User: The target is 6,7-dimethyl-8-ribityllumazine synthase from Thermococcus gammatolerans.

Target sequence: MEVRTVEGGFIGKGLRMGVVVARFNDLLTGELLKGALDCFERHGVEEVDVVKVPGSFEIPLVAKKMAESGRYDAVLALGAVVRGETKHFDLVANEVAKGVANVSLDTGVPVIFGVITVEDELQGFNRAGVKSNKGFEYAMAALEMADLMRKMEE

Starting binder: SNEEYRENLKRIILKIYKKIDKLKRRLENGESDEDEEENYDPEGLKRRIAQLEKIARILIQMYEQQ

Modelled complex:
Amino acid sequence: MEVRTVEGGFIGKGLRMGVVVARFNDLLTGELLKGALDCFERHGVEEVDVVKVPGSFEIPLVAKKMAESGRYDAVLALGAVVRGETKHFDLVANEVAKGVANVSLDTGVPVIFGVITVEDELQGFNRAGVKSNKGFEYAMAALEMADLMRKMEE
Amino acid sequence: SNEEYRENLKRIILKIYKKIDKLKRRLENGESDEDEEENYDPEGLKRRIAQLEKIARILIQMYEQQ
């Protein structure tokens, strides 16, 4: 039995990346964006568009517009949901995740779901800036998926 | 690295103080700004400032222990 494995790499040169980032919880989402842009820069991405939206709920609409534009090899969606902001903060995050997944399937453009859900802002800072940066990790996934899709078209 | 951890803490503490200063000016001036999805709420601003001051104290303690 012969096995062929196809994997995306992390070379960003020649890739065009889109980012949609929520302003709500801006201290956290700003750190996510910083980590993502650091990742893209370190991996040679030369073109990044950043689109800001009021909150995480507005992400899927803008992600779809970006994905449909044909301008991007991948789109990264960044947001933060902190417990107590709504009665149903889990439901908000789930609806955004479903919307983002649908955009990817509908358009064939990878849309990375980079919305953190945390119990409080301190937990948020530990995951985005202090101890690590999930934005960097999400950007790594965007690079990998962009490259994987290119390889699948060969 | 431990150096990156300390630099991250310092950067985030400074961002939090910058936000606190912005909120204190809104409280003093009675102004809304580009973040005005909400009506002016001085008690909400006071609560937010207190929350951020608490977070900053915790982060400063973490910084000083390194």
């Amino acid at each position: 039995m012969e096995v062929r494995t196809v994997e995306g790499g992390f070379i960003g040169k020649g890739l065009r990346m889109g980012v949609v980032v929520a302003r709500f919880n801006d201290l956290l989402t700003g750190e996510l964006l910083k980590g993502a842009l650091d990742c893209f820069e370190r991996h040679g991405v030369e073109e990044v568009d950043v689109v800001k939206v009021p909150g995480s709920f507005e992400i899927p609409l803008v992600a779809k517009k970006m994905a449909e534009s044909g301008r991007y090899d991948a789109v990264l969606a960044l947001g933060a949901v902190v417990r107590g902001e709504t009665k149903h903060f889990d439901l908000v995050a789930n609806e955004v995740a479903k919307g983002v997944a649908n955009v990817s399937l509908d358009t064939g453009v990878p849309v990375i779901f980079g919305v953190i859900t945390v119990e409080d802002e301190l937990q948020g800072f530990n995951r985005a800036g202090v101890k690590s940066n999930k934005g960097f990790e999400y950007a790594m996934a965007a690079l990998e998926m962009a490259d994987l899709m290119r390889k699948m078209e060969e | 690295s431990n150096e990156e951890y300390r630099e991250n803490l310092k950067r985030i503490i400074l961002k939090i103080y910058k936000k606190i200063d912005k909120l204190k000016r809104r409280l003093e001036n009675g102004e809304s700004d580009e973040d005005e999805e909400e009506n002016y709420d001085p008690e909400g601003l006071k609560r937010r400032i207190a929350q951020l001051e608490k977070i900053a104290r915790i982060l400063i303690q973490m910084y000083e222990q390194q």

Advisor: Every structure and outcome here is a computed prediction, not a laboratory measurement.

User: The binder's Asp35 sits in a loop, with no steady target contact. Is the Asp35→Glu mutant predicted to bind better or worse than the starting design?

Advisor: Neither; predicted binding is about the same. The longer acid makes no lasting contact either, so the starting design remains the parent.

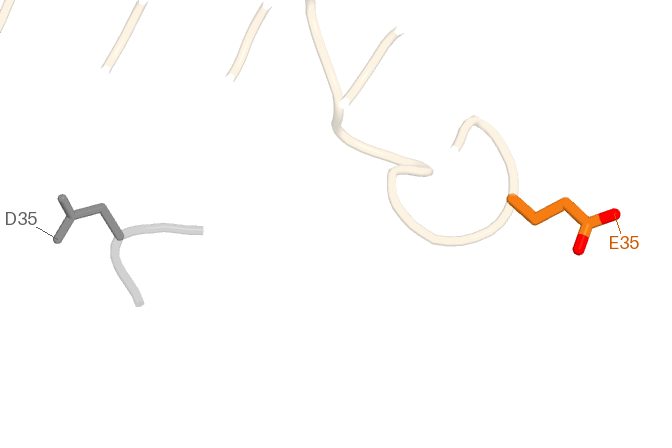
Asp35→Glu, with the old side chain gray and the new one orange; target residues, blue in these close-ups, are too distant to appear. Each close-up shows one of several predicted models, with close polar atoms joined by dashes; the text goes by what most predictions agree on, which may be fewer bonds.

User: Lys15, on the binder's first helix, forms a salt bridge with target Glu31. Is Lys15→Leu worth making?

Advisor: Probably, yes: a gain in binding is predicted. Leucine packs against target Leu27 and Glu31, and that nonpolar contact seems to be worth more than an exposed ion pair. This mutant becomes the parent.

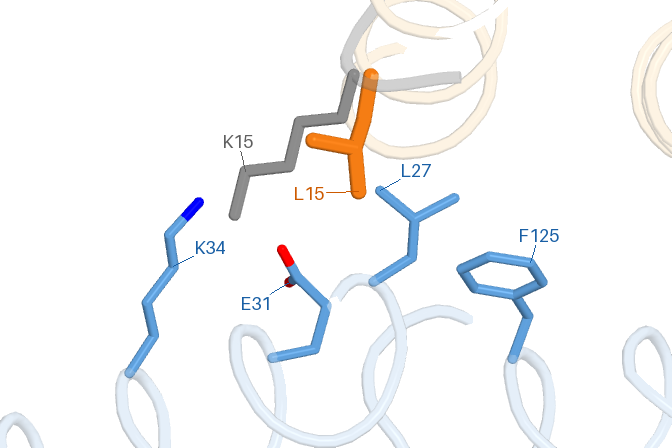
Lys15→Leu beside target Leu27, Glu31, Lys34 and Phe125.

User: Briefly, what does Leu9→Ile/Leu15→Tyr/Lys19→Thr/Ile55→Val do to binding? In the parent, Leu9 touches target Val130, Leu15 touches Leu27 and Glu31, Lys19 touches Leu27, and Ile55, on the second helix, touches Glu121 and Phe125.

Advisor: It impairs predicted binding severely. No reliable pose emerges, so the new contacts are unknown. Reshaping so much packing may spoil the fit, but no single edit can be blamed. The parent stays.

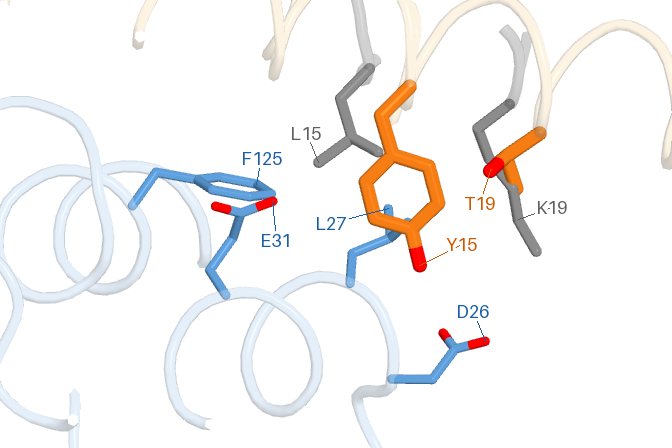
Leu15→Tyr/Lys19→Thr with target Asp26, Leu27, Glu31 and Phe125.

User: Is Leu15→Trp alone, at that contact with target Leu27 and Glu31, predicted to bind better or worse?

Advisor: Far worse than the parent, by prediction, and its placement is uncertain. The indole ring is probably too bulky for a spot that accommodates leucine or lysine. Leu15 is kept.

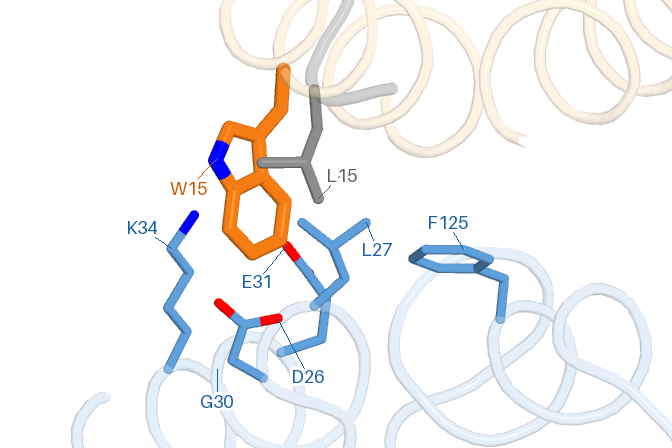
Leu15→Trp among target Asp26, Leu27, Gly30, Glu31, Lys34 and Phe125.

User: Is Leu9→Met/Arg11→Gln/Ile55→Leu/Leu59→Ile worthwhile? Arg11 pairs with target Glu31 but lies near the like-charged Lys34. Leu9 meets target Val130, Ile55 meets Glu121 and Phe125, and Leu59 meets Leu122.

Advisor: Probably not; binding is predicted to fall steeply, with no dependable pose. The hydrophobic swaps look mild but change side-chain shape, and Arg11's charge goes too, so the cause is unresolved. None is kept.

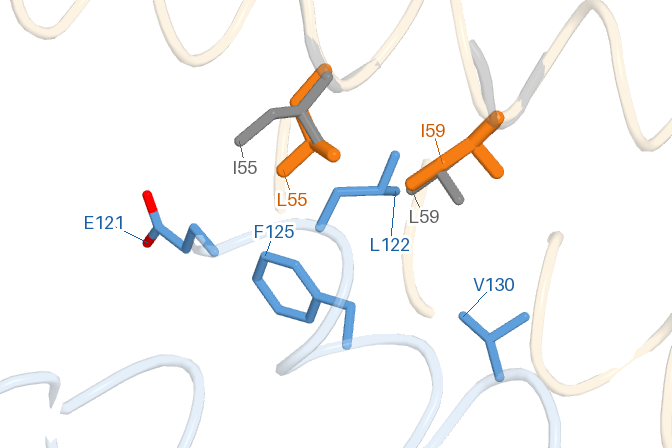
Ile55→Leu/Leu59→Ile with target Glu121, Leu122, Phe125 and Val130.

User: In the parent, the binder's Lys19 rests on target Leu27. How does Lys19→Arg affect binding?

Advisor: It improves predicted binding. Arginine keeps the Leu27 contact and restores a salt bridge to target Asp26, which lysine made in the starting design. Its longer reach and broad charged tip probably make both easier to hold at once. This is the new parent.

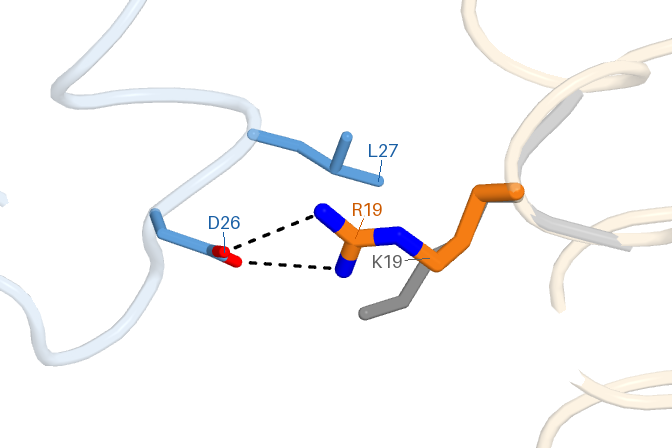
Lys19→Arg beside target Asp26 and Leu27.

User: Loop residue Asp35 still has no steady target contact. On this parent, is Asp35→Glu expected to bind better or worse?

Advisor: Neither; the prediction is about level. Glutamate again finds no partner, and the edit is dropped.

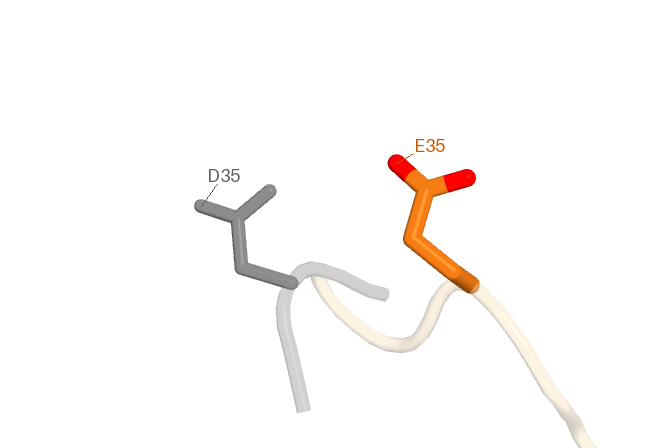
Asp35→Glu, with no target residue near enough to draw.

User: Gln61, on the binder's second helix, makes no lasting target contact. Is Gln61→Glu worth it?

Advisor: Not for binding; no real change is expected. The added negative charge engages nothing on the target, and the parent stands.

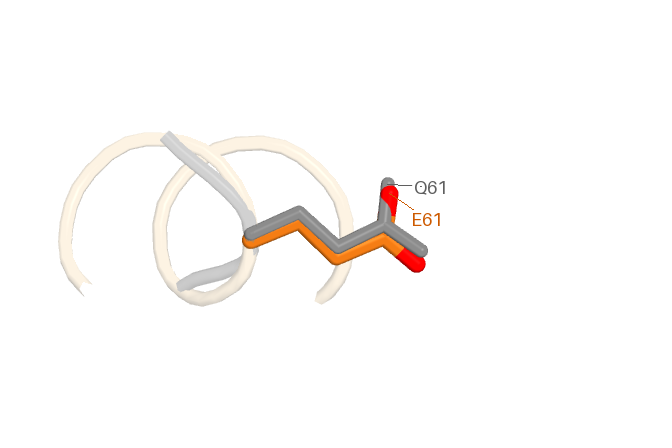
Gln61→Glu, with no target residue in range.

User: What about Arg26→Tyr and binding? This arginine, on the binder's first helix, has no regular contact with the target.

Advisor: No appreciable effect is predicted. Tyrosine also stays off the interface, where its ring presumably has no target surface to cover. Arg26 remains.

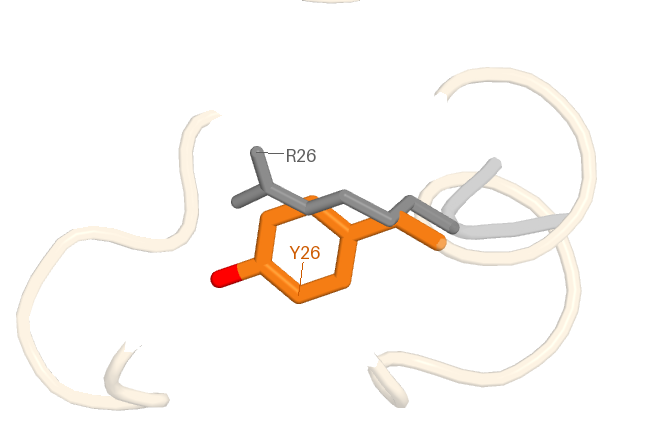
Arg26→Tyr, too far from the target for its residues to appear.

User: Is Arg48→Asn/Ile55→Phe/Leu59→Phe/Met62→Leu predicted to bind better or worse? Arg48 forms a salt bridge with target Glu121, Ile55 lies against Glu121 and Phe125, Leu59 against Leu122, and Met62 only grazes Asn126, Val130 and Lys131.

Advisor: Much worse than the parent in the prediction, with no trustworthy pose. Losing the salt bridge or crowding neighboring positions with rings could be responsible, but the edits can't be separated. All are discarded.

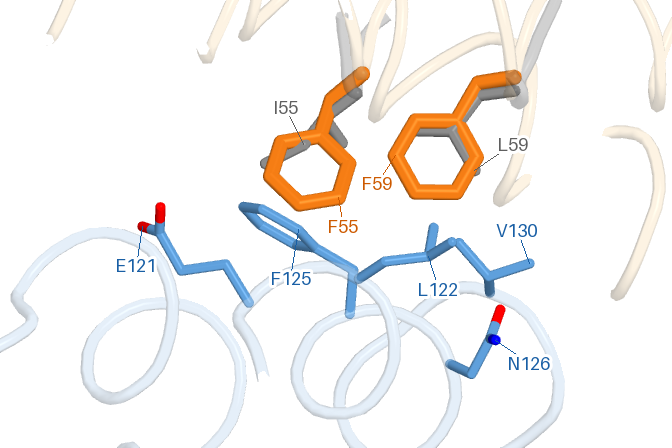
Ile55→Phe/Leu59→Phe with target Glu121, Leu122, Phe125, Asn126 and Val130.

User: The binder's Ile58 leans on target Leu122. Is Ile58→Met worth a try?

Advisor: Not for binding, which is expected to stay about level. Methionine touches the same leucine, suggesting that this contact tolerates different shapes. The parent is unchanged.

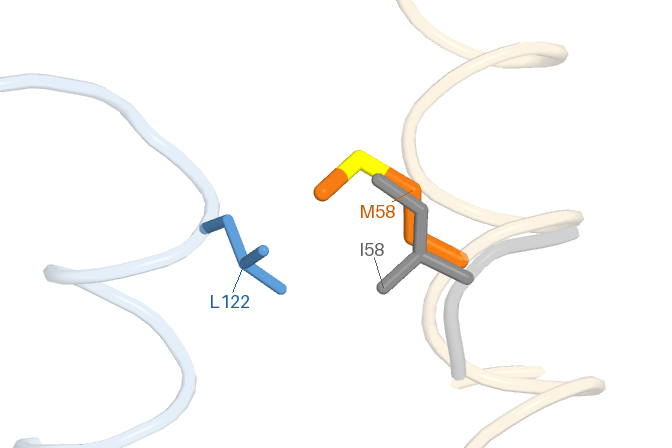
Ile58→Met beside target Leu122.

User: Briefly, how does Glu4→Gln/Asp35→Glu/Ile58→Thr/Leu59→Phe affect binding? Glu4 and Asp35 lack steady target contacts, while Ile58 and Leu59 both touch target Leu122.

Advisor: It improves modelled binding, and all four edits carry forward. Gln4 and Glu35 stay off the interface, Thr58 still touches target Leu122, and Phe59 spans Leu122, Phe125 and Val130. Elsewhere, the binder's Arg11 stops packing against target Lys34. The ring's wider hydrophobic coverage is a plausible explanation, though no mutant isolates it. Phe59 also appeared in the poor mutant with Phe55, so its surroundings seem to matter.

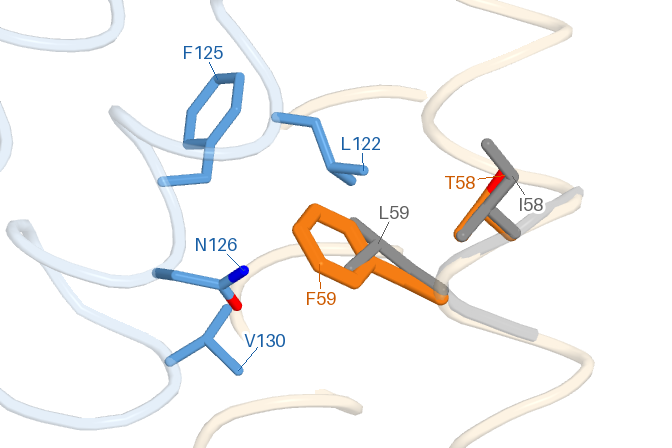
Ile58→Thr/Leu59→Phe with target Leu122, Phe125, Asn126 and Val130.

User: Ile12, on the binder's first helix, nestles against target Glu31, Phe125, Gly129 and Val130. Is Ile12→Val expected to bind better or worse?

Advisor: Neither; it is predicted to roughly match the parent. Valine loses target Glu31 and Gly129 but holds Phe125 and Val130, which suggests those hydrophobic contacts matter more. Ile12 stays.

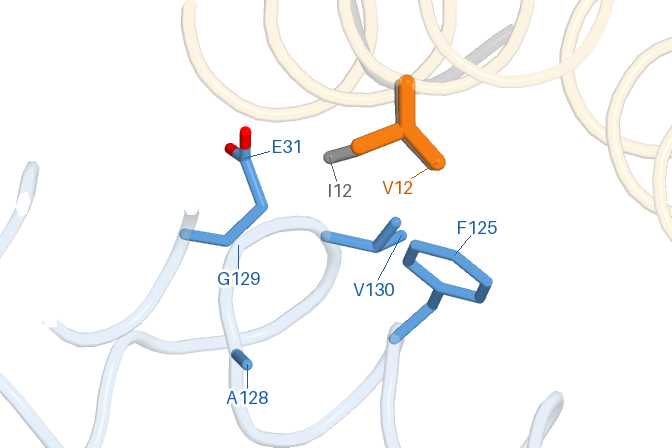
Ile12→Val among target Glu31, Phe125, Ala128, Gly129 and Val130.

User: Is Arg11→Gln/Ile12→Leu/Arg48→Asn/Phe59→Tyr worth making? Arg11 now just brushes target Glu31 and Gly129, and Ile12 has the contacts just described. Arg48 pairs with target Glu121, and Phe59 covers Leu122, Phe125 and Val130.

Advisor: Probably not; a large loss of binding is predicted, and the pose is unreliable. A hydroxyl in the hydrophobic patch, different branching at position 12 or the missing salt bridge might each contribute. The parent stays.

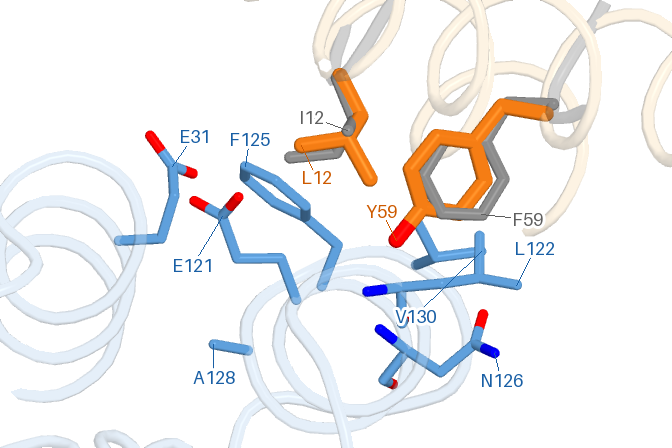
Ile12→Leu/Phe59→Tyr with target Glu31, Glu121, Leu122, Phe125, Asn126, Ala128 and Val130.

User: Arg6, early in the binder's first helix, has no steady target contact. What does Arg6→Lys do to binding?

Advisor: Essentially nothing, by prediction. Lysine keeps the charge and likewise stays clear of the target. The edit isn't kept.

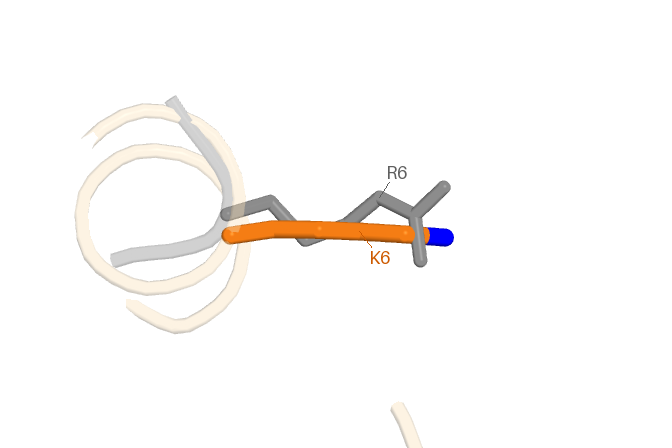
Arg6→Lys, with no target residue close enough to show.

User: Is Tyr5→Ser/Leu15→Asn/Arg48→Asn/Thr58→Trp predicted to bind better or worse? Tyr5 touches target Val130, Leu15 touches Leu27 and Glu31, Arg48 pairs with Glu121, and Thr58 touches Leu122.

Advisor: Far worse than the parent, as modelled, with no settled pose. Small polar residues probably give up packing and the salt bridge, while tryptophan may crowd target Leu122. Their individual shares are unknown, and none carries forward.

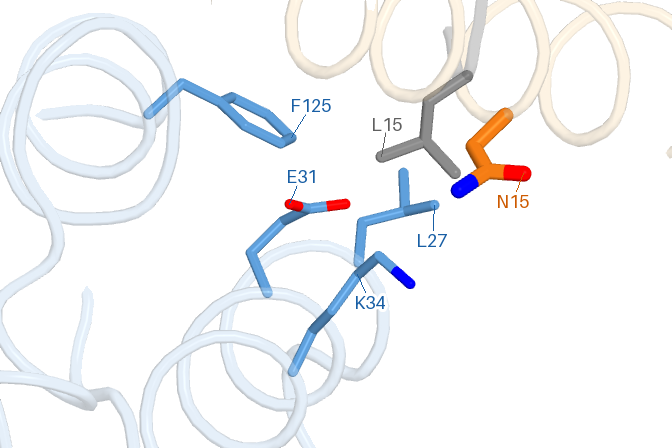
Leu15→Asn with target Leu27, Glu31, Lys34 and Phe125.

User: Is Tyr5→Lys/Leu9→Gly/Arg11→Asn/Ile16→Leu worthwhile? Tyr5 and Leu9 sit against target Val130, Arg11 skims Glu31 and Gly129, and Ile16 rests on Phe125.

Advisor: Probably not; predicted binding drops sharply, and the binder can't be placed reliably. The edits may strip hydrophobic cover from target Val130, and glycine tends to weaken helices, but no cause is isolated. The parent stands.

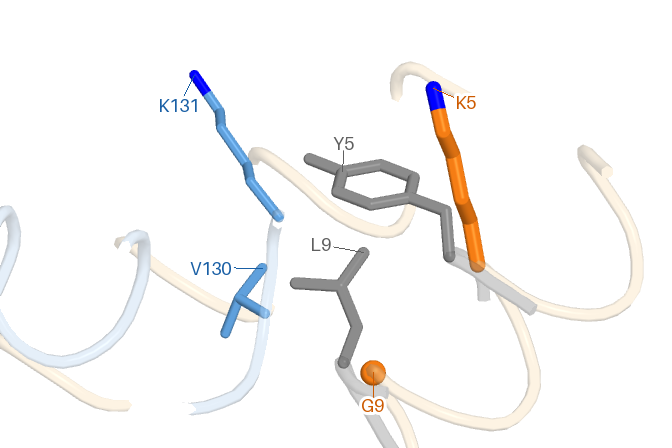
Tyr5→Lys/Leu9→Gly with target Val130 and Lys131.

User: Which design is best overall, and what does this target want from a binder?

Advisor: The best carries Glu4→Gln/Lys15→Leu/Lys19→Arg/Asp35→Glu/Ile58→Thr/Leu59→Phe. It is predicted to bind far better than the starting design, with a confidently modelled interface.

Final binder: SNEQYRENLKRIILLIYKRIDKLKRRLENGESDEEEEENYDPEGLKRRIAQLEKIARTFIQMYEQQ

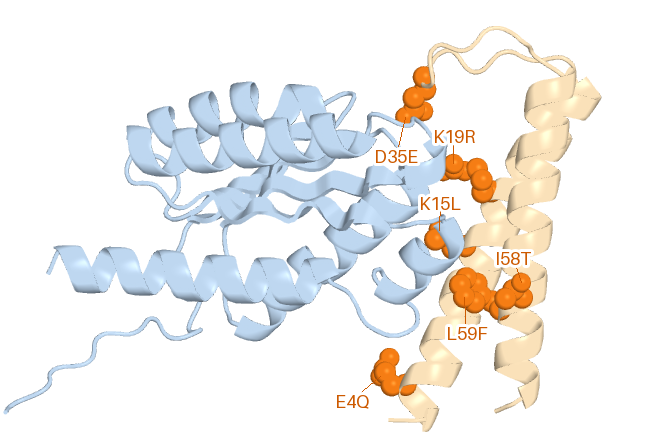
The final complex, with the target pale blue, the binder pale orange and side chains that differ from the start as orange spheres.

The predictions favor close-fitting hydrophobic cover over target Leu122, Phe125 and Val130. The binder's first helix supplies Tyr5, Leu9, Ile12 and Ile16, with valine tolerated at position 12. The second supplies Ile55 and Phe59, while position 58 accepts isoleucine, methionine or, alongside Phe59, threonine. The binder's Asn8 adds hydrogen bonds to the backbone of target Gly129 and Val130.

Near target Leu27 and Glu31, the predictions favor a medium-sized aliphatic residue, leucine, at binder position 15. They also favor positive partners for the target's acids: Arg19 for Asp26 and Arg48 for Glu121. Every mutant lacking Arg48 fares far worse, though each carries other edits too.

They disfavor tryptophan at position 15 and, in most cases, changing several interface residues together. Single edits away from the interface, at binder positions 6, 26, 35 and 61, offer no predicted gain.